# Designing a nanobody against a DUF427 domain-containing protein

This site on a DUF427 domain-containing protein poses a mixed chemical problem. An exposed strand offers backbone hydrogen bonds and small hydrophobic side chains, but acidic and basic residues crowd around it. A binder has to cover the nonpolar surface while accommodating charges of both signs.

Target sequence: MKALVGDTVVAEAASEAVVLVEGNAYFPPDSVTADVLRDSPTPYTCPWKGRARYHDVVIGETVLRDGAWSYPDIKESAAVRVGRDFSGYVAFDVREVRIEN

Starting nanobody (VHH) sequence: QWQLVESGGGLVQAGGSLRLSCTASGRTISTDFLGWYRQTAGNEREWVAYISGNGYTYYADSVKGRFTISRDNAKNTVYLQMNSLKPEDTAVYYCAATLSRIIKLSGLVTPDSWGQGTPVTVSS

The two are predicted to dock like this:
Amino acid sequence: MKALVGDTVVAEAASEAVVLVEGNAYFPPDSVTADVLRDSPTPYTCPWKGRARYHDVVIGETVLRDGAWSYPDIKESAAVRVGRDFSGYVAFDVREVRIEN
Amino acid sequence: QWQLVESGGGLVQAGGSLRLSCTASGRTISTDFLGWYRQTAGNEREWVAYISGNGYTYYADSVKGRFTISRDNAKNTVYLQMNSLKPEDTAVYYCAATLSRIIKLSGLVTPDSWGQGTPVTVSS
Repeated sequence: MKALVGDTVVAEAASEAVVLVEGNAYFPPDSVTADVLRDSPTPYTCPWKGRARYHDVVIGETVLRDGAWSYPDIKESAAVRVGRDFSGYVAFDVREVRIEN
Repeated sequence: QWQLVESGGGLVQAGGSLRLSCTASGRTISTDFLGWYRQTAGNEREWVAYISGNGYTYYADSVKGRFTISRDNAKNTVYLQMNSLKPEDTAVYYCAATLSRIIKLSGLVTPDSWGQGTPVTVSS
């Protein structure tokens, strides 16, 4: 499974390593292309997953503002509900980032 | 309605320094991408620098190592420290803010708001 901005791969992992949550593909942090994510101060807390951390996606001279997010420390109930602990996994905004199998 | 107001422009000799300020009113800018552009007569506005809400900085190649962008969210203000100024840095400098999801650093981006500009003249 790949996440792409134009022709640039921003994440790639085996499909079984990716966690699908609410229709979003959550990629293992080590599968994200180096140096493409920058922290963003945009606040959000999901009622059931916990505190989110937004990231800007930086590709050459293009910045996708809040183009990615992660949950650094999901609630225990969220891990039980999903059947996996996806803390630190990265999801991408599909308006700007294409997901390919 | 919100506004951006630049200050700190003026006349300086080559090799000198200036610090530009841009203060926002009517909106808190703490999550915004803020930037500086410059314009010479008869030309399009040229991007100079951006700063993200979390303080990541981006510079045009022509100013890297000489200019530093910074922000003070408590004062709702962004700064451009311009060192080692050259005659080719002579321009009207504009503060800009964008709410866009997509930012093209070197392309034509229409910011959501512009300041009125502050003129900078660098004499040889």

All structures and outcomes here are computed predictions, plausible but untested by experiment. Numbering is sequential along each chain and follows no antibody scheme.

At the start, binder CDR3 residues R101, I103 and L105 pair backbone to backbone with target R65, V63 and E61, respectively. In CDR1, binder D32 and F33 meet target R65, while CDR2 lies against target R38, D39 and P41. Each design mutates the reference, meaning the best binder so far, and is compared with it.

## 1. G53D

What happens when G53 in CDR2 becomes aspartate?

Result: Predicted affinity falls sharply, and the starting nanobody remains the reference. The glycine only grazes target P41, and with aspartate the binder cannot be placed reliably. There are therefore no new contacts to explain the loss.

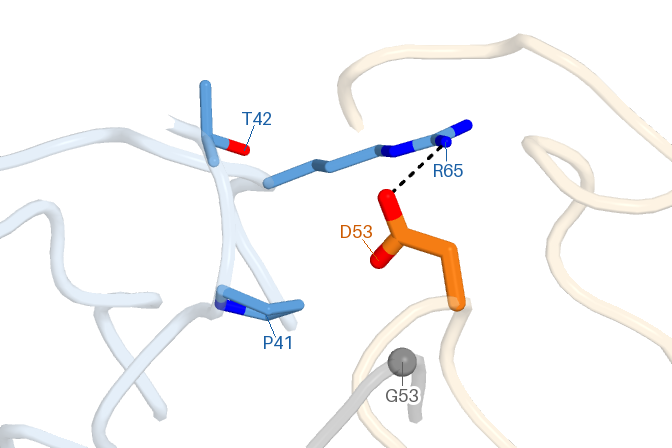
G53D is shown with the old residue in gray, the new side chain in orange, and target P41, T42 and R65 in blue. Only one of the repeated predictions is pictured each time, with dashes for its possible hydrogen bonds; the text goes by what most predictions agree on, which may be fewer bonds.

## 2. F33Y

How does adding a hydroxyl to F33 in CDR1 affect the design?

Result: The ranking is about the same, so F33 stays. Both rings rest against target D56, V63 and R65, and tyrosine adds a hydrogen bond to that aspartate. The bond may only repay the cost of taking the polar groups out of water.

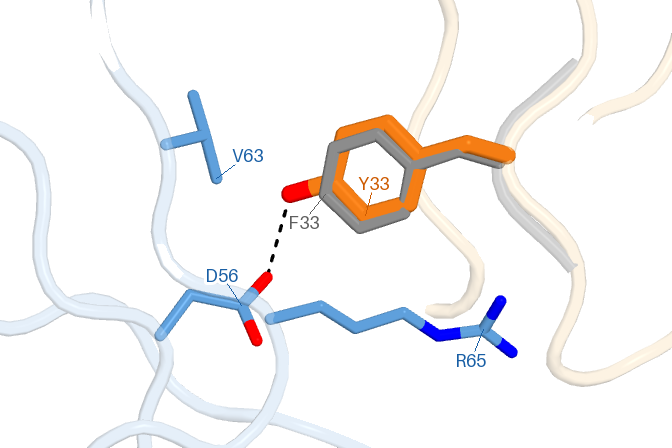
F33Y is shown with target D56, V63 and R65.

## 3. R101K

What follows from exchanging R101 in CDR3 for lysine, another positive residue?

Result: The design ranks worse and is set aside. Besides its backbone bond to target R65, the arginine forms a salt bridge with target E96 and lies against target R95 despite their like charges. The lysine design has no dependable pose, which suggests that arginine's flat guanidinium group offers something beyond charge.

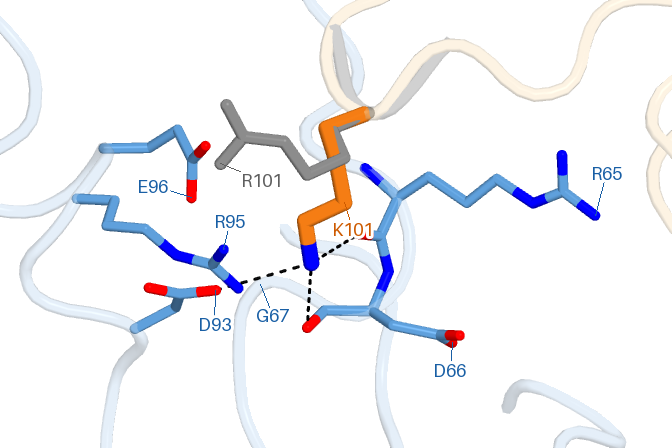
R101K appears with target R65, D93, R95 and E96.

## 4. N54G

How does the binder respond when N54 in CDR2 becomes glycine?

Result: Predicted affinity increases, and N54G enters the reference. Asparagine sits against target D39 and P41, whereas glycine hardly reaches either. Reduced contact does not itself explain the gain, though glycine may let the loop adopt a less strained turn.

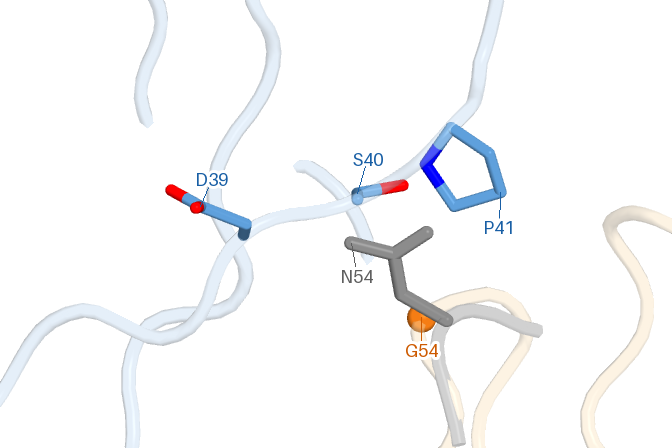
N54G is drawn beside target D39, S40 and P41.

## 5. Y56I

What is the effect of replacing aromatic Y56 in CDR2 with isoleucine?

Result: This design ranks far worse, so Y56 is retained. Tyrosine covers target R38 and D39, while isoleucine keeps only the arginine contact. A broad ring probably spans this polar patch in a way that a shorter, branched side chain cannot.

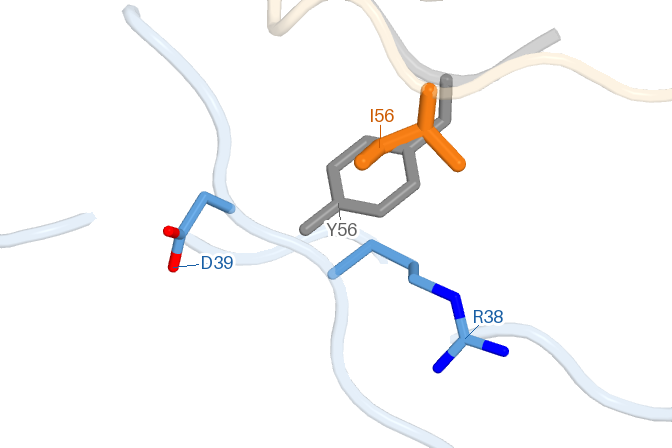
Y56I is shown with target R38 and D39.

## 6. K104R

Does it matter whether CDR3 carries lysine or arginine at position 104?

Result: Predicted affinity is essentially unchanged, and the reference keeps K104. Lysine leans on target T62 and hydrogen-bonds to it, while arginine merely brushes target E61 and T62. The lysine contacts therefore seem to contribute little.

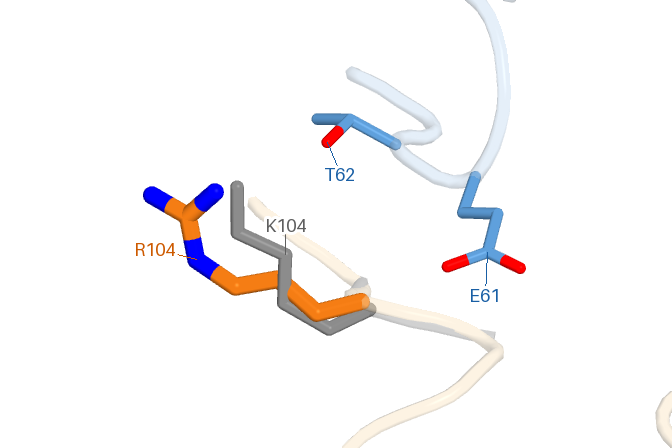
K104R appears beside target E61 and T62.

## 7. L99Q, I103V and V109D

How do L99Q, I103V and V109D, all in CDR3, fare together?

Result: Predicted affinity rises, and all three mutations join N54G in the reference. Binder L99 scarcely meets target R65, but Q99 makes a hydrogen bond to it involving the backbone. Binder V103 preserves the backbone pairing with target V63, and position 109 has no lasting target contact before or after.

Elsewhere, binder T31 loses contact with target P41, binder T98 its hydrogen bond to target R65, and binder I102 its contact with target L64. These changes do not readily explain the gain, and no single mutation can be credited.

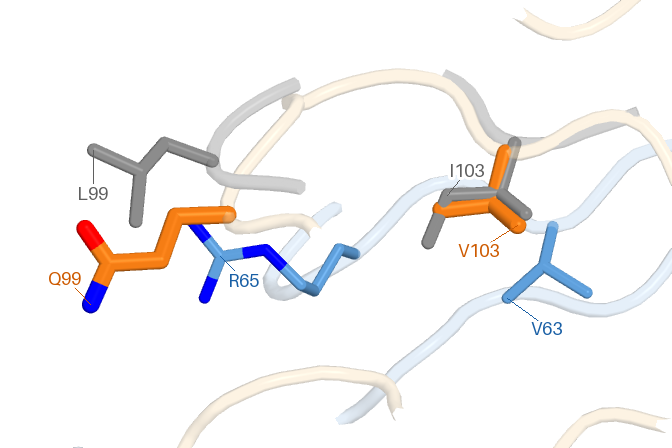
I103V and L99Q are shown with target V63 and R65.

## 8. G53D

What does aspartate at binder position 53 do in the present reference?

Result: The design ranks better, and G53D is carried forward. Where glycine only skims target P41, aspartate packs against it and forms a salt bridge with target R65, plausibly outweighing repulsion from nearby target D56.

Other contacts shift too. Binder I102 and V103 gain packing against target L64 and R65, respectively, and binder S106 gains a hydrogen bond to target E61. Binder F33 loses contact with target D56, while binder Q99 and K104 lose their hydrogen bonds to the target.

The same mutation ranks far worse in design 1, so its effect depends on the mutations adopted since. The neighboring G54 may help the loop accommodate it, but no design isolates that effect.

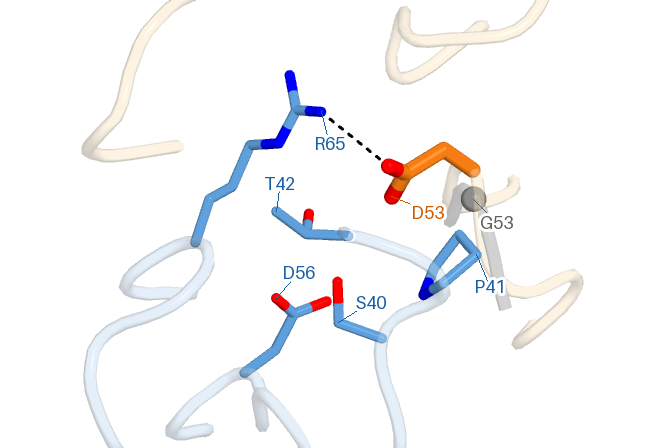
G53D is drawn with target P41, D56 and R65.

## 9. D53A

What happens when binder D53 is trimmed to alanine?

Result: Predicted affinity decreases, so D53 stays. Alanine still touches target P41 but cannot form the salt bridge with target R65. Binder Q99 and S100 gain backbone hydrogen bonds to that arginine, and binder F33 regains target D56. These apparently fail to compensate, supporting a role for the negative charge.

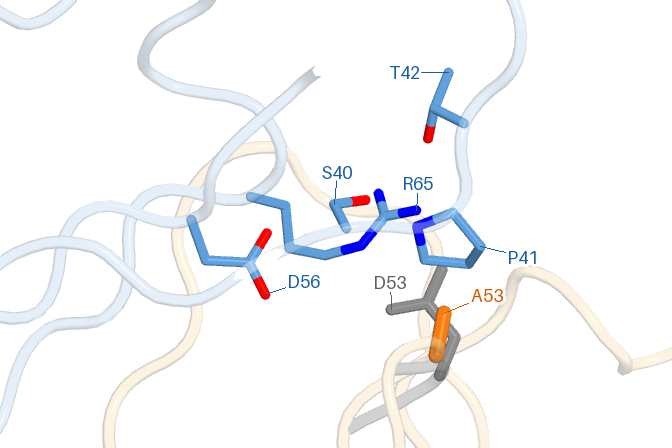
D53A appears with target P41, D56 and R65.

## 10. F33L

How does leucine compare with phenylalanine at binder position 33?

Result: Leucine ranks far worse and is not adopted. The phenylalanine ring lies across target V63 and R65, and without it no reliable complex emerges. Since tyrosine is tolerated in design 2, ring shape seems to matter more than hydrophobicity alone.

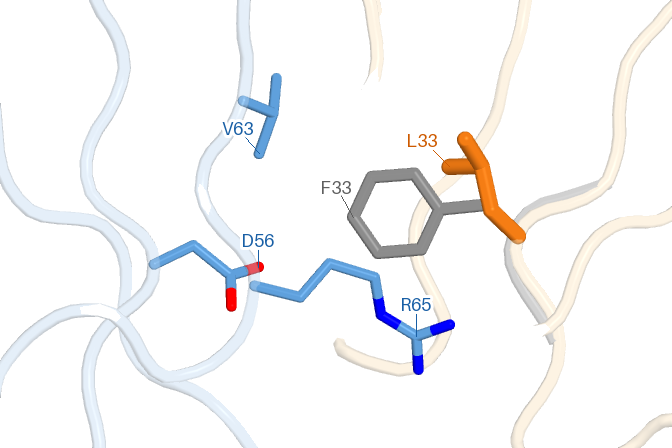
F33L is overlaid on the reference pose, with target D56, V63 and R65.

## 11. D53M, T98E and I102Y

What comes of combining D53M in CDR2 with T98E and I102Y in CDR3?

Result: Predicted affinity falls steeply, leaving the reference unchanged. Beforehand, binder D53 pairs with target R65, binder T98 grazes that same residue, and binder I102 rests on target L64 and E96. The new design cannot be positioned with confidence. Losing the salt bridge or adding bulk at binder position 102 could contribute, but the effects cannot be separated.

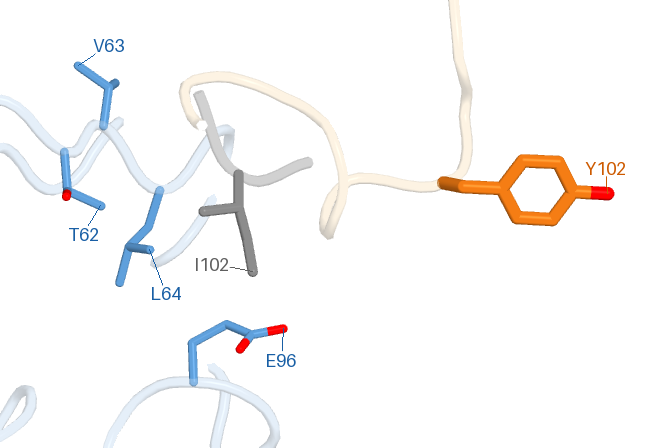
I102Y is laid onto the reference pose, near target T62, V63, L64 and E96.

## 12. D32R, R101E and V103H

How does the binder fare with two charge reversals, D32R in CDR1 and R101E in CDR3, plus V103H?

Result: It ranks far worse, and none of the mutations is kept. In the reference, binder D32 now has only marginal contact with target R65, binder R101 forms salt bridges with target D93 and E96, and binder V103 meets target V63 and R65. The mutated binder has no trustworthy pose. Repulsion between its E101 and the target's acids is plausible, although either other mutation may also be costly.

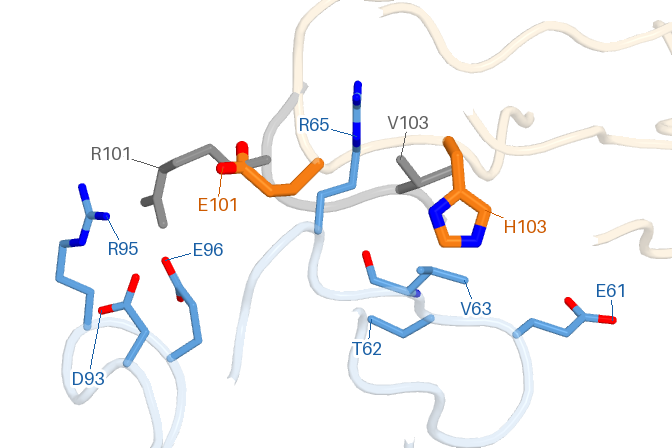
R101E and V103H are overlaid on the reference pose, with target V63, R65, D93, R95 and E96.

## 13. D53I, Y56K and R101W

What is the combined effect of D53I and Y56K in CDR2 and R101W in CDR3?

Result: A large decrease in predicted affinity leaves the reference in place. The mutations remove the acid that pairs with target R65, the ring that covers target R38 and D39, and the base that pairs with target D93 and E96. No clear binding arrangement is predicted, and any of these losses could be responsible.

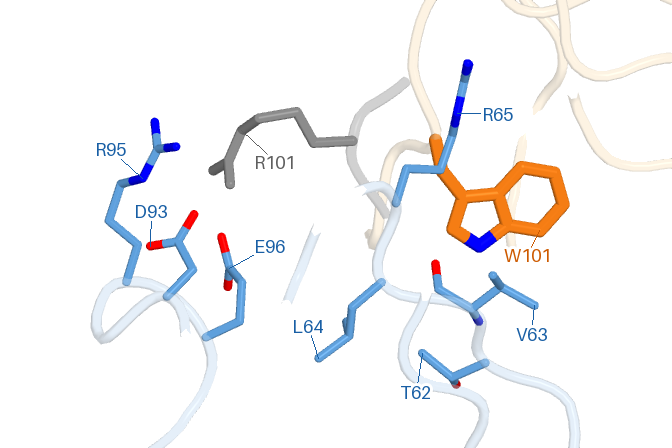
R101W is superimposed on the reference pose, with target R65, D93, R95 and E96.

## 14. F33W, D53E and S106H

What happens with a larger residue in each CDR, through F33W, D53E and S106H?

Result: The combination ranks far worse and is dropped. In the reference, binder F33 and D53 both contact target R65, and binder S106 hydrogen-bonds to target E61. The design keeps an aromatic ring and an acid, yet yields no reliable pose. Crowding is a possible cause, though it cannot be assigned to one position.

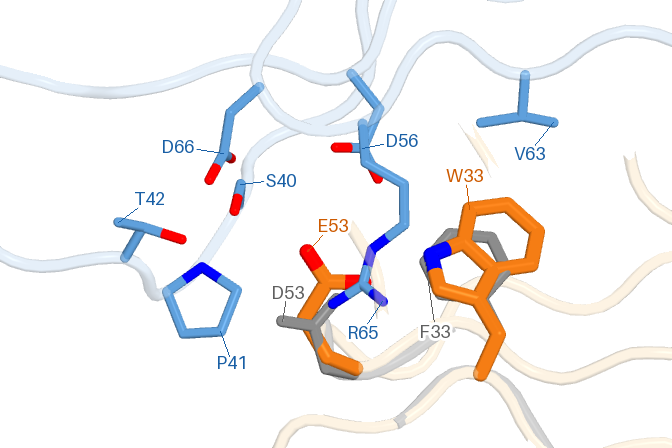
F33W and D53E are laid onto the reference pose, with target P41, D56, V63 and R65.

## 15. R101P

How does proline behave in place of binder R101?

Result: Predicted affinity decreases greatly, and R101 stays. Arginine supplies a backbone bond to target R65 and salt bridges to target D93 and E96, whereas the proline design has no convincing placement. Proline lacks both the charge and a backbone NH, so it may disrupt the strand pairing as well as the ionic contacts.

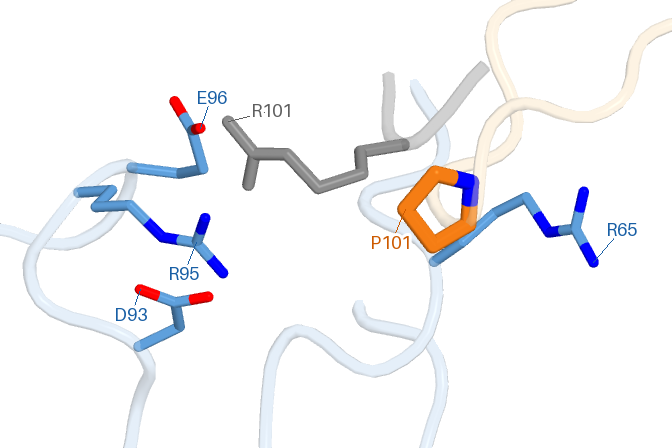
R101P is overlaid on the reference pose, with target R65, D93, R95 and E96.

## 16. F33M

What does flexible methionine do in place of binder F33?

Result: The design ranks far worse, so phenylalanine is kept. Methionine maintains contact with target R65 but loses target V63. Together with the leucine and tyrosine designs, this suggests that a flat ring is suited to covering both at once.

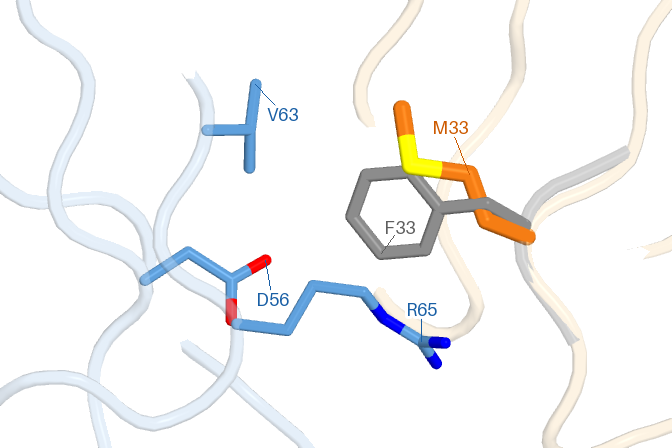
F33M is shown with target D56, V63 and R65.

## 17. R101S

What follows when binder R101 becomes a small, polar serine?

Result: There is a large fall in predicted affinity, and the reference holds. No dependable pose is found. Serine could in principle keep the backbone bond to target R65, but cannot replace the salt bridges to target D93 and E96. Along with lysine and proline, it points to a need for arginine's reach, shape and charge together.

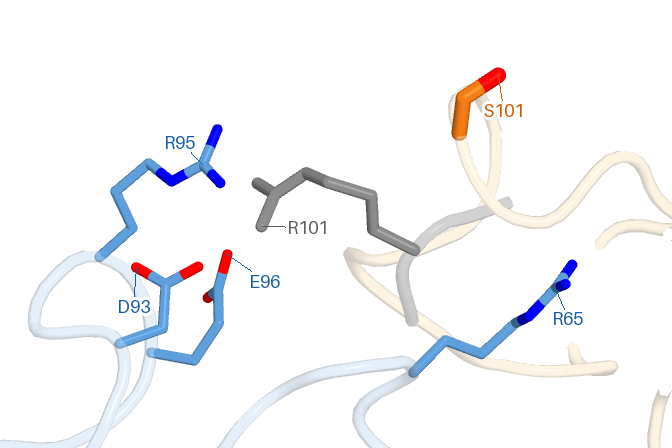
R101S is superimposed on the reference pose, with target R65, D93, R95 and E96.

## 18. D53R

How does reversing the charge of binder D53 with arginine affect the design?

Result: It ranks far worse, and D53 is retained. Arginine packs against target P41 and R65, hydrogen-bonds to target S40 and T42, and forms a salt bridge with target D66. However, it puts a positive charge beside target R65, which also loses contact with binder V103 while gaining a backbone hydrogen bond with binder Q99. Turning attraction into repulsion probably costs more than the added contacts return.

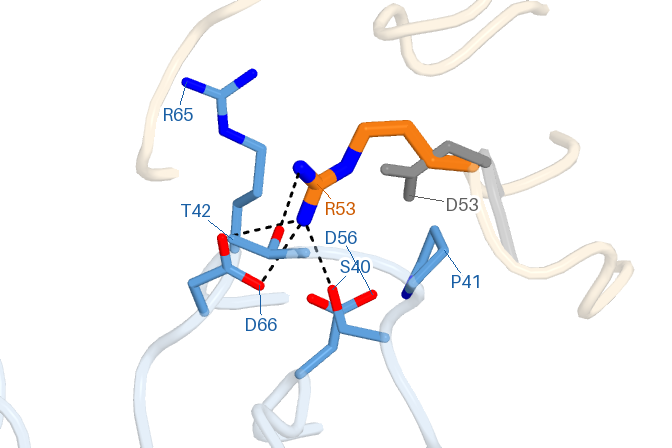
D53R is drawn with target S40, P41, T42, R65 and D66.

## What this target wants from a binder

The best design overall is design 8, which carries G53D, N54G, L99Q, I103V and V109D. It ranks far better than the start, and its interface is predicted with confidence.

Final sequence: QWQLVESGGGLVQAGGSLRLSCTASGRTISTDFLGWYRQTAGNEREWVAYISDGGYTYYADSVKGRFTISRDNAKNTVYLQMNSLKPEDTAVYYCAATQSRIVKLSGLDTPDSWGQGTPVTVSS

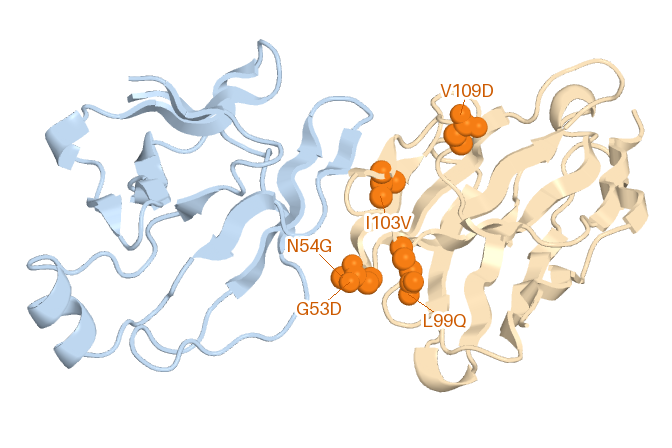
The final complex shows the target in pale blue, the binder in pale orange, and side chains that differ from the start as orange spheres.

The predictions favor a CDR3 that pairs its backbone with target R65, V63 and E61 through binder positions 101, 103 and 105. Hydrophobic binder residues I102, V103 and L105 cover this stretch. At binder position 101, arginine is preferred, reaching target D93 and E96.

They also favor phenylalanine at binder position 33, over target V63 and R65, with tyrosine comparable in the starting background. Binder position 56 is better served by tyrosine than isoleucine against target R38 and D39. Glycine suits binder position 54, and aspartate at 53 supplies a partner for target R65, though its benefit appears only with N54G and the CDR3 mutations present. Binder position 104 accepts lysine or arginine.

The predictions argue against aliphatic replacements for the binder's rings at 33 and 56, against lysine, serine or proline at 101, and against arginine at 53. Extra contacts alone are a poor guide here, where shape, charge and the surrounding sequence appear to matter more.